# Fitting a helical minibinder to a DUF3237 protein

A binding site built from strands and proline-rich loops poses a mixed chemical problem. Nonpolar surfaces lie beside charges and exposed backbone, so a binder must cover the former without stranding polar groups away from water. Here the target was a DUF3237 domain-containing protein from Paracoccaceae, and the binder had 69 residues.

Target sequence: MISDRELDRRLSALAGQPFAQRLAWEAVVTIAPPQDLGEGPLGHRYLVPITGGRFRGGPEMEDFHGDIVPGGADRQLLRADGIKELRAIYEMKVTDGTVLNIDNHVVIDPDALPARYAVSRIQVTAPHGKWAWLNRRFFLGSLHTIQPNPGYVIVRGWEVLGG

Starting binder: SDRFRDFLDTLRELVRAGQIYKAFNYAREYFAENPDDDDEDARYRLHLMFFYGDDPEEILDLIDELERR

Predicted starting complex, target first:
């Protein structure tokens, strides 16, 4: 059995794990009005159709730009404990013709202090070729809006750099 | 209406208190129970702010706008 003193010695000897990140892309995702799917066993559900948009790469990914393919959706769940879960699944088409799948799973604690907690994991699925390296990276996502422009959502994809 | 103004006052207090989950549910229930006060644009904008926004001041600004109508 590891004592508390031994635990402290072993863990305190480890260096910190400073994760860094870089902006991989940012997108303006256009949406249709939410559809109320009603209350169910998991909580209250909504469907937000994705109708299009544009994306561009961050400073180190200038070749990565193109369009959001219409037909995806953001599937939203308001849990009974107040947590919001969003699952947005859609495609992005790069100007070179490559089509990527985006699966963005967001967890939001709207009541967190000092500010709401909203973090996501974005999984990119790319075909073989120039963009296939995206399959081997972990991306965090952030959501933003600009008022009074209530027809789209801004999403930023952040590549986590190794720890 | 006096009912709608009381709703907005309560909604404002909930948002200022940081009770965003409660504010969203209160608004949803209010519009469901009071269809004559239902404002499709207001519901849409509130939905966007509660699900996508990162600044509760935007919600307070919308409440002020609705109060002026």
């Amino acid at each position: 059995m590891i004592s508390d003193r031994e635990l402290d010695r072993r863990l305190s000897a480890l260096a910190g794990q400073p994760f860094a990140q870089r902006l991989a892309w940012e997108a303006v995702v256009t949406i249709a009005p939410p559809q109320d799917l009603g209350e169910g066993p998991l909580g209250h559900r909504y469907l937000v159709p994705i109708t299009g948009g544009r994306f561009r790469g961050g400073p180190e990914m200038e070749d990565f730009h193109g369009d959001i393919v219409p037909g995806g959706a953001d599937r939203q769940l308001l849990r009974a404990d107040g947590i919001k879960e969003l699952r947005a699944i859609y495609e992005m088409k790069v100007t070179d013709g490559t089509v990527l799948n985006i699966d963005n799973h967001v967890v939001i604690d709207p009541d967190a202090l000092p500010a709401r907690y909203a973090v996501s994991r974005i999984q990119v699925t790319a075909p073989h070729g120039k963009w296939a390296w995206l399959n081997r990276r972990f991306f965090l996502g952030s959501l933003h809006t600009i008022q009074p422009n209530p027809g789209y959502v801004i999403v930023r994809g952040w590549e986590v750099l190794g720890g | 209406s006096d009912r709608f103004r009381d709703f907005l006052d309560t909604l404002r207090e909930l948002v200022r208190a940081g009770q965003i989950y409660k504010a969203f549910n209160y608004a949803r229930e209010y519009f469901a129970e009071n269809p004559d006060d239902d404002d499709e644009d207001a519901r849409y904008r509130l939905h966007l702010m509660f699900f996508y926004g990162d600044d509760p001041e935007e919600i307070l600004d919308l409440i002020d706008e609705l109060e002026r109508r």

All structures and effects on binding described here were computed, and none was tested by experiment.

The binder initially met the target through helices 2 and 3, the following loop and a little of helix 4. Each mutant was compared with the template, the best design up to that point.

## Met49Leu

Met49Leu, in helix 3, was predicted to improve binding and became the template. Methionine had rested against target Gln147, whereas leucine only grazed Gln147 and Thr145. These contacts did not explain the gain, although leucine's lower flexibility may have helped.

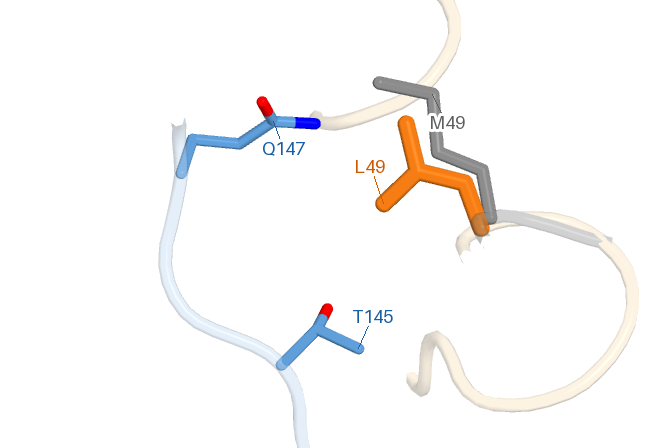
Met49Leu near target Thr145 and Gln147, with the old side chain gray, the new one orange and target residues blue. Throughout, dashed lines are the polar contacts of just the one model drawn; the text follows the consensus of the predictions, so the two can differ.

## Tyr44Phe

The calculation was indifferent to Tyr44Phe in helix 3, and the template stayed. The ring still lay against target Pro33 and Pro34 and additionally reached Ile31, Ala32 and Gly151. The hydroxyl appeared dispensable on this largely nonpolar patch.

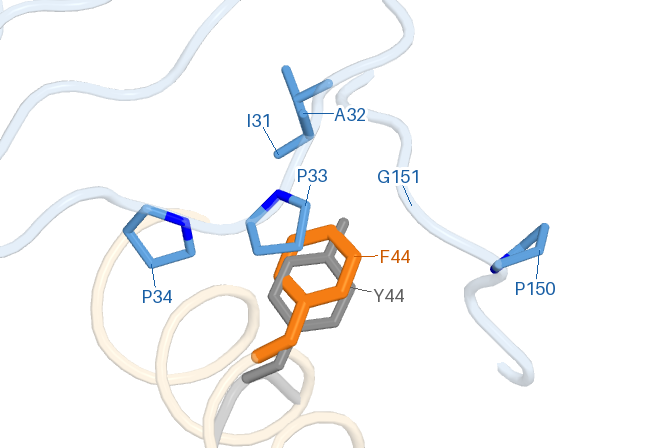
Tyr44Phe with target Ile31, Ala32, Pro33, Pro34, Pro150 and Gly151.

## Gly18Arg/Phe24Leu/Arg28Leu

This mutant, altered in helix 2 and the preceding loop, was expected to be a weaker binder and was dropped. Binder Gly18 had skimmed target Asp111, Phe24 had covered Tyr46 and Leu78, and Arg28 had leaned on His44. The mutant could not be placed reliably, leaving its contacts and the responsible change uncertain.

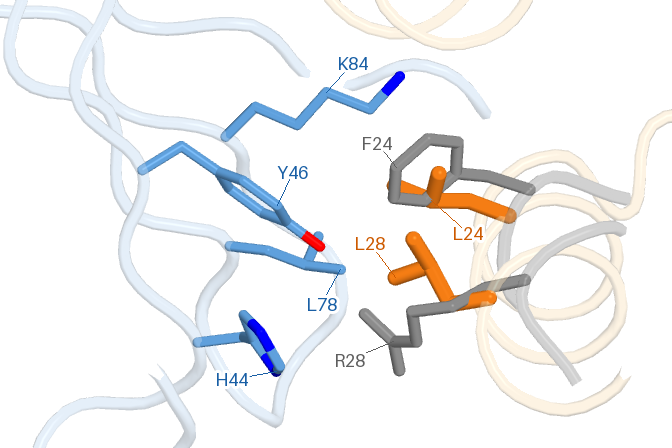
Phe24Leu and Arg28Leu with target His44, Tyr46, Leu78 and Lys84.

## Tyr21Glu

Tyr21Glu, in helix 2, left predicted binding about level and was not kept. Glutamate gave up tyrosine's contact with target Leu78 and its hydrogen bond to the Ala80 backbone, and brought a like charge near Asp111. The binder's backbone bond to Asp111 survived and may have mattered more than the side chain.

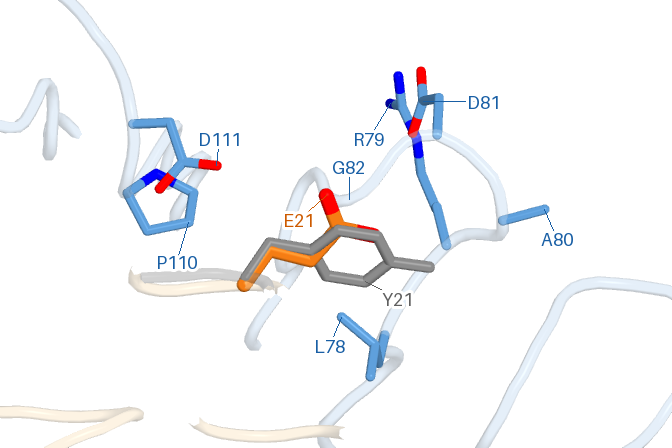
Tyr21Glu with target Leu78, Ala80, Gly82 and Asp111.

## Tyr44Trp/Leu48His

These helix 3 changes gave a predicted gain and were carried forward. Tryptophan extended the contact with target Pro33 and Pro34 to Ala32, Pro150 and Gly151. Histidine lost leucine's contact with target Ile31, stayed against Pro150, reached Thr145 and hydrogen-bonded to the backbone of Pro150 and Tyr152. Broad aromatic faces suit proline rings, and histidine can satisfy exposed backbone, so either change could have contributed.

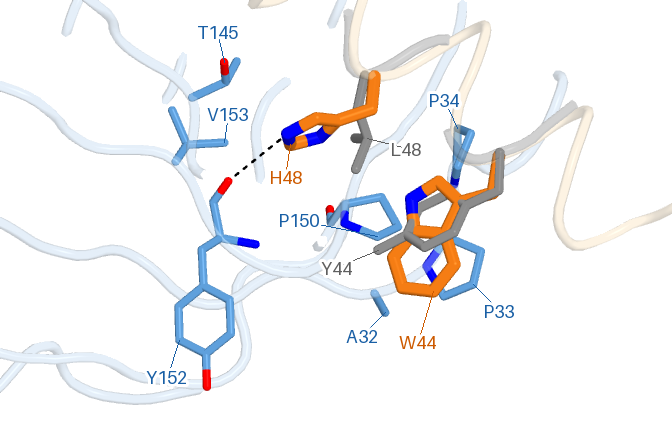
Tyr44Trp and Leu48His with target Pro33, Pro34, Thr145, Pro150 and Tyr152.

## Arg45Val/Leu49Ala

A large predicted loss ruled out this helix 3 pair. Valine retained arginine's contact with target Pro150, but alanine no longer reached Gln147, and binder Leu62 came against target Pro148. Reduced coverage of this loop and valine's poor helix propensity were both plausible causes.

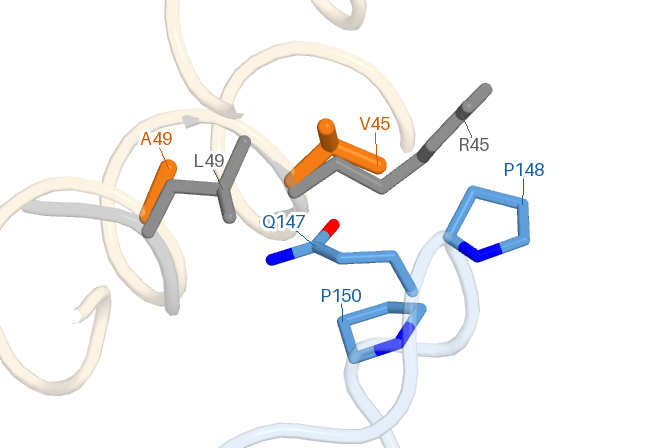
Arg45Val and Leu49Ala with target Gln147, Pro148 and Pro150.

## Gly53Gln

Gly53Gln, in the loop after helix 3, was disfavored by the calculation, so glycine stayed. The backbone hydrogen bond to target Arg116 persisted, but the new side chain found no steady partner. In this template, glutamine may have restricted the loop without compensation.

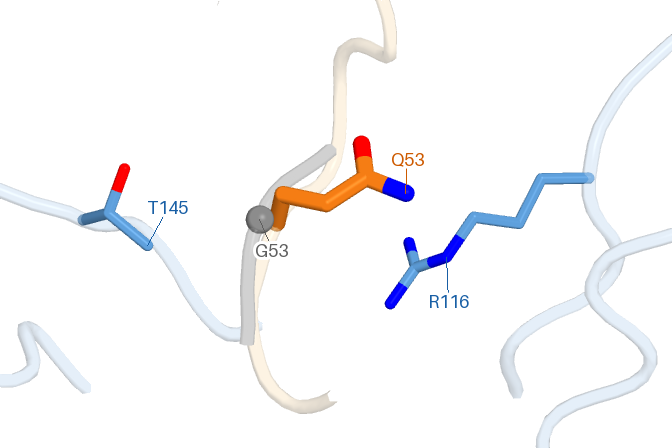
Gly53Gln with target Arg116 and Thr145.

## Glu65Ala

Glu65Ala, in helix 4, made no appreciable difference to predicted binding and was set aside. Neither side chain held a steady contact with the target. A new hydrogen bond from binder Arg45 to the backbone of target Pro148 brought no evident benefit.

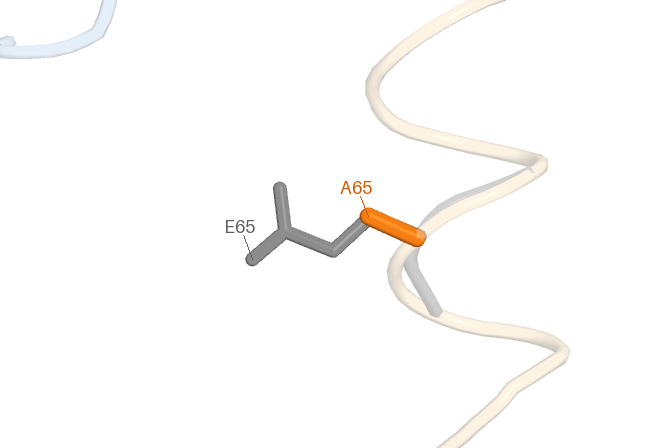
Glu65Ala, with no target residue close enough to be drawn.

## Trp44Met/Tyr52Glu/Gly53Asn

These changes in helix 3 and the following loop were predicted to impair binding severely and were discarded. No trustworthy arrangement of the complex emerged. Binder Trp44 had covered the target's prolines, Gly53 had bonded to target Arg116, and Tyr52 had contacted Ile31, Leu86 and Val153 while hydrogen-bonding to Asp74 and Gln76. Losing aromatic surface and placing a carboxylate near target Asp74 could both have been costly.

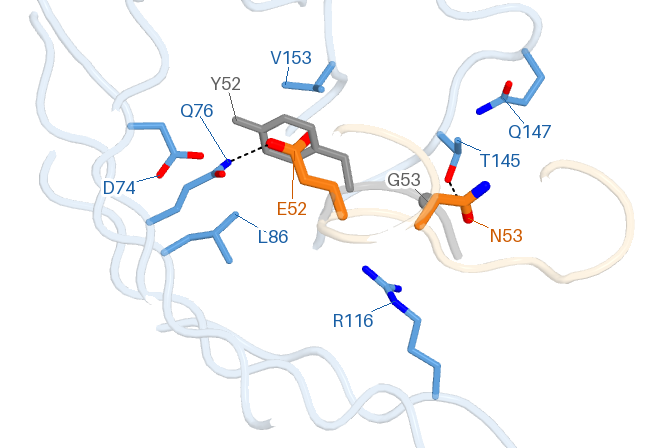
Tyr52Glu and Gly53Asn with target Asp74, Gln76, Leu86, Arg116 and Val153.

## His48Phe/Tyr52Phe

The calculation disfavored this pair in helix 3, and the template was retained. Binder Phe48 spread further, reaching target Ile31 and Val153 among others, but lost the hydrogen bonds to the Pro150 and Tyr152 backbone. Binder Phe52 kept the nonpolar contacts but could not bond to target Asp74 or Gln76. Extra hydrophobic contact apparently failed to repay the lost polar pairing, though the positions were not tested separately.

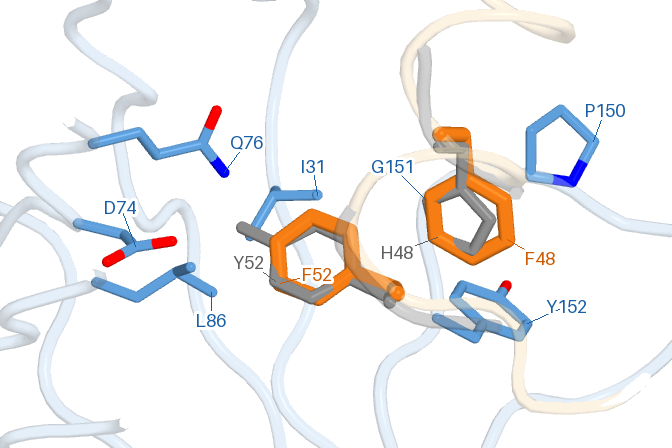
His48Phe and Tyr52Phe with target Ile31, Asp74, Gln76, Leu86, Pro150 and Tyr152.

## Phe50Trp

Phe50Trp, in helix 3, produced a predicted loss and went no further. It preserved the backbone hydrogen bond to target Lys84 and added contact with Lys84 and Pro110. Nothing in these contacts accounted for the loss, although the larger ring may have been awkward to accommodate.

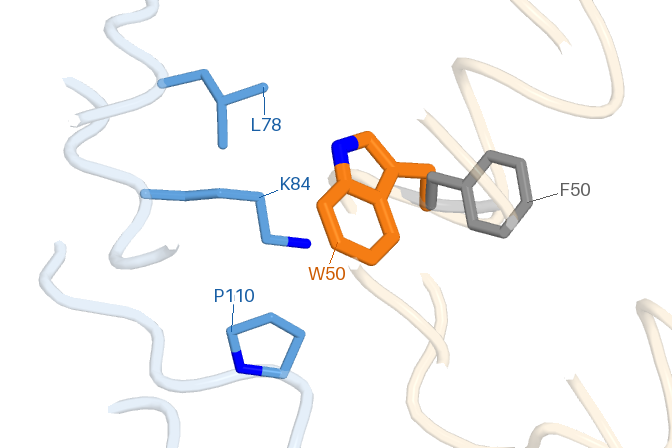
Phe50Trp with target Leu78, Lys84 and Pro110.

## Asp54Glu

Predicted binding held steady with Asp54Glu, in the loop after helix 3, and aspartate remained. It had only brushed target Arg116, Leu143 and His144, while the longer glutamate lay against His144 and hydrogen-bonded to it. Such a bond may offer little over hydration.

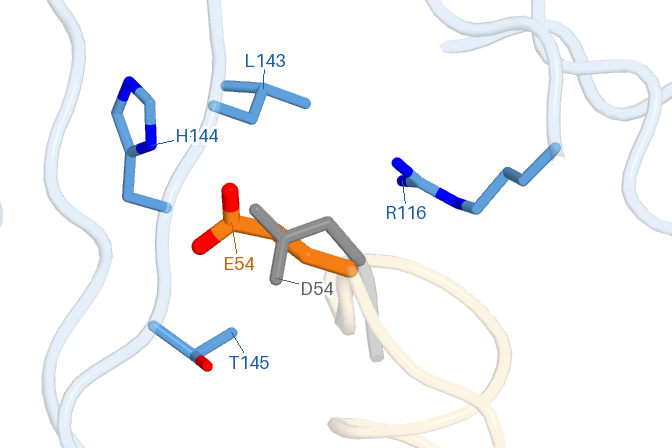
Asp54Glu with target Arg116, Leu143, His144 and Thr145.

## Arg28Ile

Arg28Ile, in helix 2, was predicted to impair binding and was rejected. Arginine had lain along target His44 and hydrogen-bonded to Tyr46, whereas isoleucine scarcely reached Tyr46. The position seemed to need length and a polar tip.

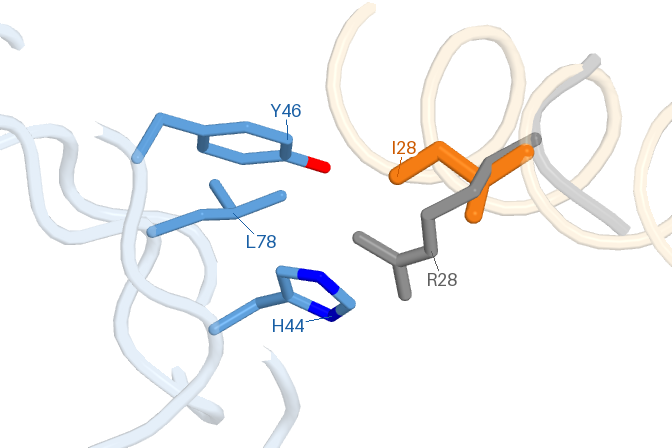
Arg28Ile with target His44, Tyr46 and Leu78.

## Phe51Tyr

With Phe51Tyr in helix 3, the design was expected to be a weaker binder, so phenylalanine stayed. Both rings sat among target Tyr46, Gln76, Lys84 and Leu86. The hydroxyl gained no hydrogen bond to the target, suggesting a cost from crowding or lost hydration.

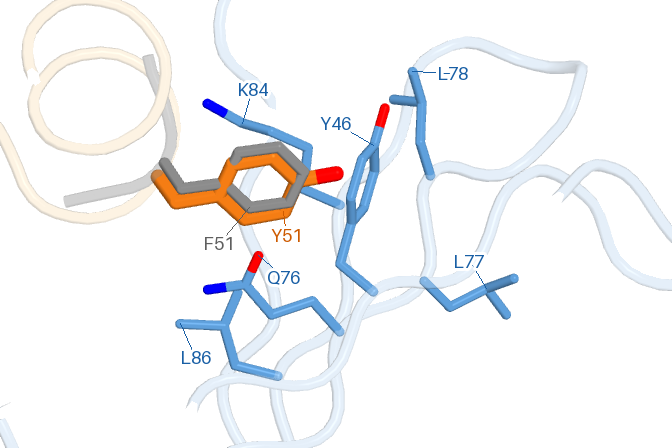
Phe51Tyr with target Tyr46, Gln76, Lys84 and Leu86.

## Ile20Ala

Ile20Ala, in helix 2, was neutral in the calculation and was not adopted. Alanine preserved the contact with target Pro110 and the backbone hydrogen bond to Asp111, so isoleucine's extra bulk seemed to add little.

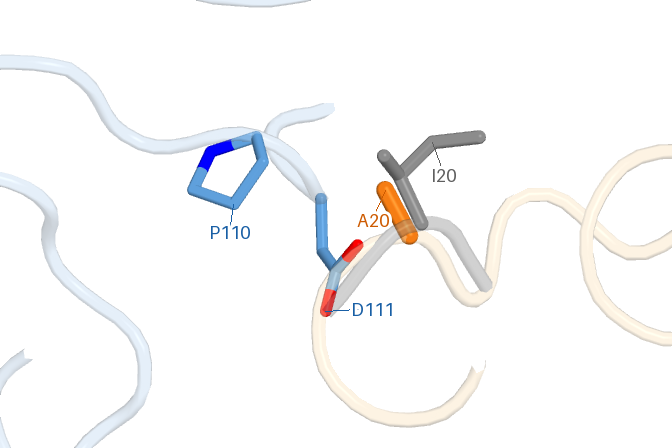
Ile20Ala with target Pro110 and Asp111.

## Phe51Met

The calculation favored Phe51Met, in helix 3, making it the new template. Methionine kept target Tyr46 and Gln76 as neighbors and exchanged Lys84 and Leu86 for Leu78. Binder Tyr21 also shifted, meeting target Lys84 and Pro110 and moving its hydrogen bond from the backbone of Ala80 to that of Arg79. A flexible nonpolar chain may have fitted this space better than either ring.

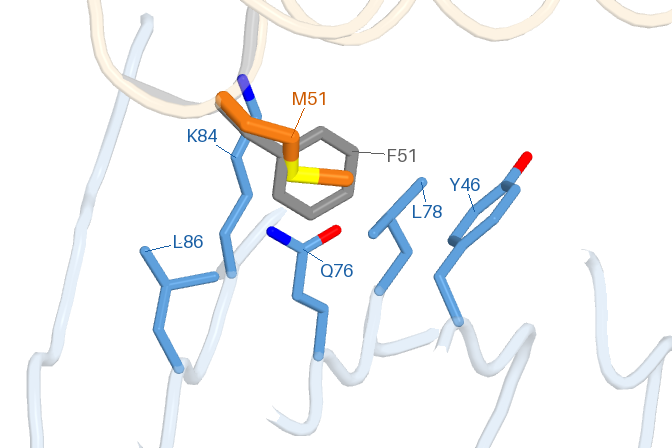
Phe51Met with target Tyr46, Gln76, Leu78, Lys84 and Leu86.

## Tyr21Ser/Gly53Gln/Asp54Ala

This combination, spanning helix 2 and the loop after helix 3, was predicted to improve binding and was carried forward. Serine kept target Pro110 and the backbone bond to Asp111, but relinquished Leu78, Arg79, Gly82 and Lys84. Glutamine now lay against target Ile108, Pro110 and Arg116 and hydrogen-bonded to Lys84 and the Pro110 backbone, retaining its own backbone bond to Arg116. Alanine settled on target Thr145.

Nearby, binder Phe24 moved from target Tyr46 to Lys84, Arg28 gained Leu78 and a hydrogen bond to His44, and Met51 left Leu78.

Gly53Gln alone had been disfavored in an earlier template. Removing binder Tyr21 from around target Lys84 and Pro110 may have made room for glutamine, but Asp54Ala or the inherited Met51 could also have mattered.

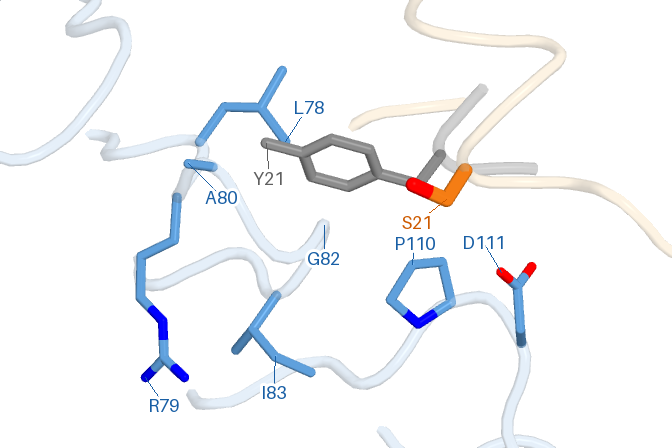
Tyr21Ser with target Leu78, Arg79, Gly82, Pro110 and Asp111.

## Ser21Gly

Ser21Gly, in helix 2, brought neither a predicted gain nor a loss, and serine remained. Contact with target Pro110 disappeared while the backbone bond to Asp111 held, again suggesting that this position worked mainly through its backbone.

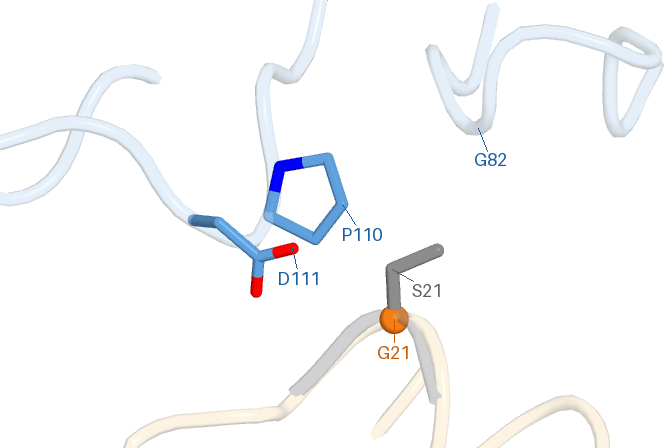
Ser21Gly with target Gly82, Pro110 and Asp111.

## Ser21Gly/Gln53Thr/Glu58Asp

The calculation strongly disfavored this mutant, and it was not kept. Its position on the target was too uncertain for contacts to be assigned. Since Ser21Gly alone had been neutral, suspicion fell on the other changes or their combination. Threonine in the loop probably lacked glutamine's reach toward target Lys84 and Pro110. In helix 4, aspartate may have been too short to keep glutamate's hydrogen bond to target Thr145 and contact with Gln147.

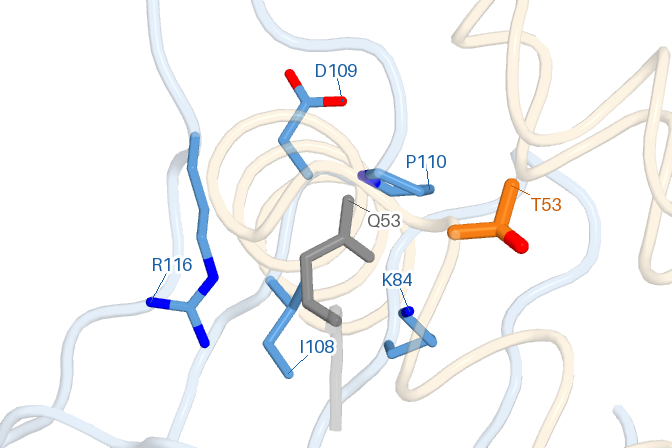
Gln53Thr laid onto the template's pose, with target Lys84, Ile108, Pro110 and Arg116.

## The resulting design

The best design carried Tyr21Ser/Tyr44Trp/Leu48His/Met49Leu/Phe51Met/Gly53Gln/Asp54Ala. Its interface was modeled with confidence, and it was expected to be a much stronger binder than the starting design.

Final binder: SDRFRDFLDTLRELVRAGQISKAFNYAREYFAENPDDDDEDARWRLHHLFMYQADPEEILDLIDELERR

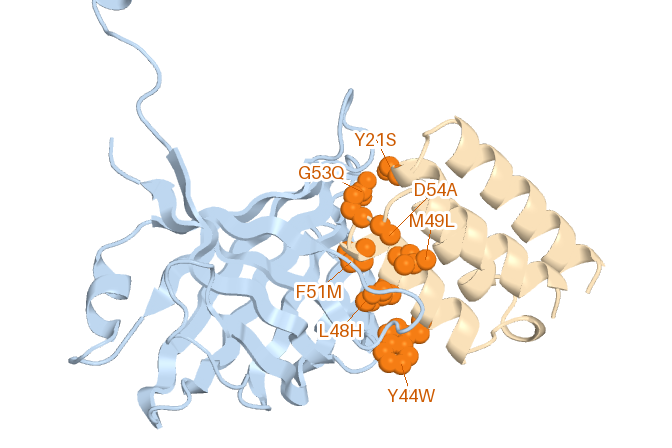
The final complex, with the target pale blue, the binder pale orange and side chains that differ from the start as orange spheres.

## What this target wants from a binder

The predictions favored an interface centered on helix 3, combining nonpolar coverage with well-placed hydrogen bonds. This meant an aromatic residue at binder position 44 against the target's prolines, histidine at 48 facing the Pro150 and Tyr152 backbone, and tyrosine at 52 reaching Asp74 and Gln76, although support for these came largely from combined changes. Leucine was preferred at binder position 49, and flexible methionine at 51, among target Tyr46, Gln76, Lys84 and Leu86.

Around this core, the favored design used long polar side chains: Arg28 toward target His44 and Tyr46, Glu58 toward Thr145, and Gln53 toward Lys84 and Pro110, the last favored only alongside Ser21, Met51 and Ala54. Binder positions 20 and 21 tolerated small residues while their backbone held target Asp111.

The calculations argued against tryptophan at binder position 50, tyrosine at 51 and isoleucine at 28. They also disfavored combinations that stripped the polar groups from 48 and 52, or shortened 45 and 49 or 53 and 58. Added contact alone did not reliably yield a predicted gain.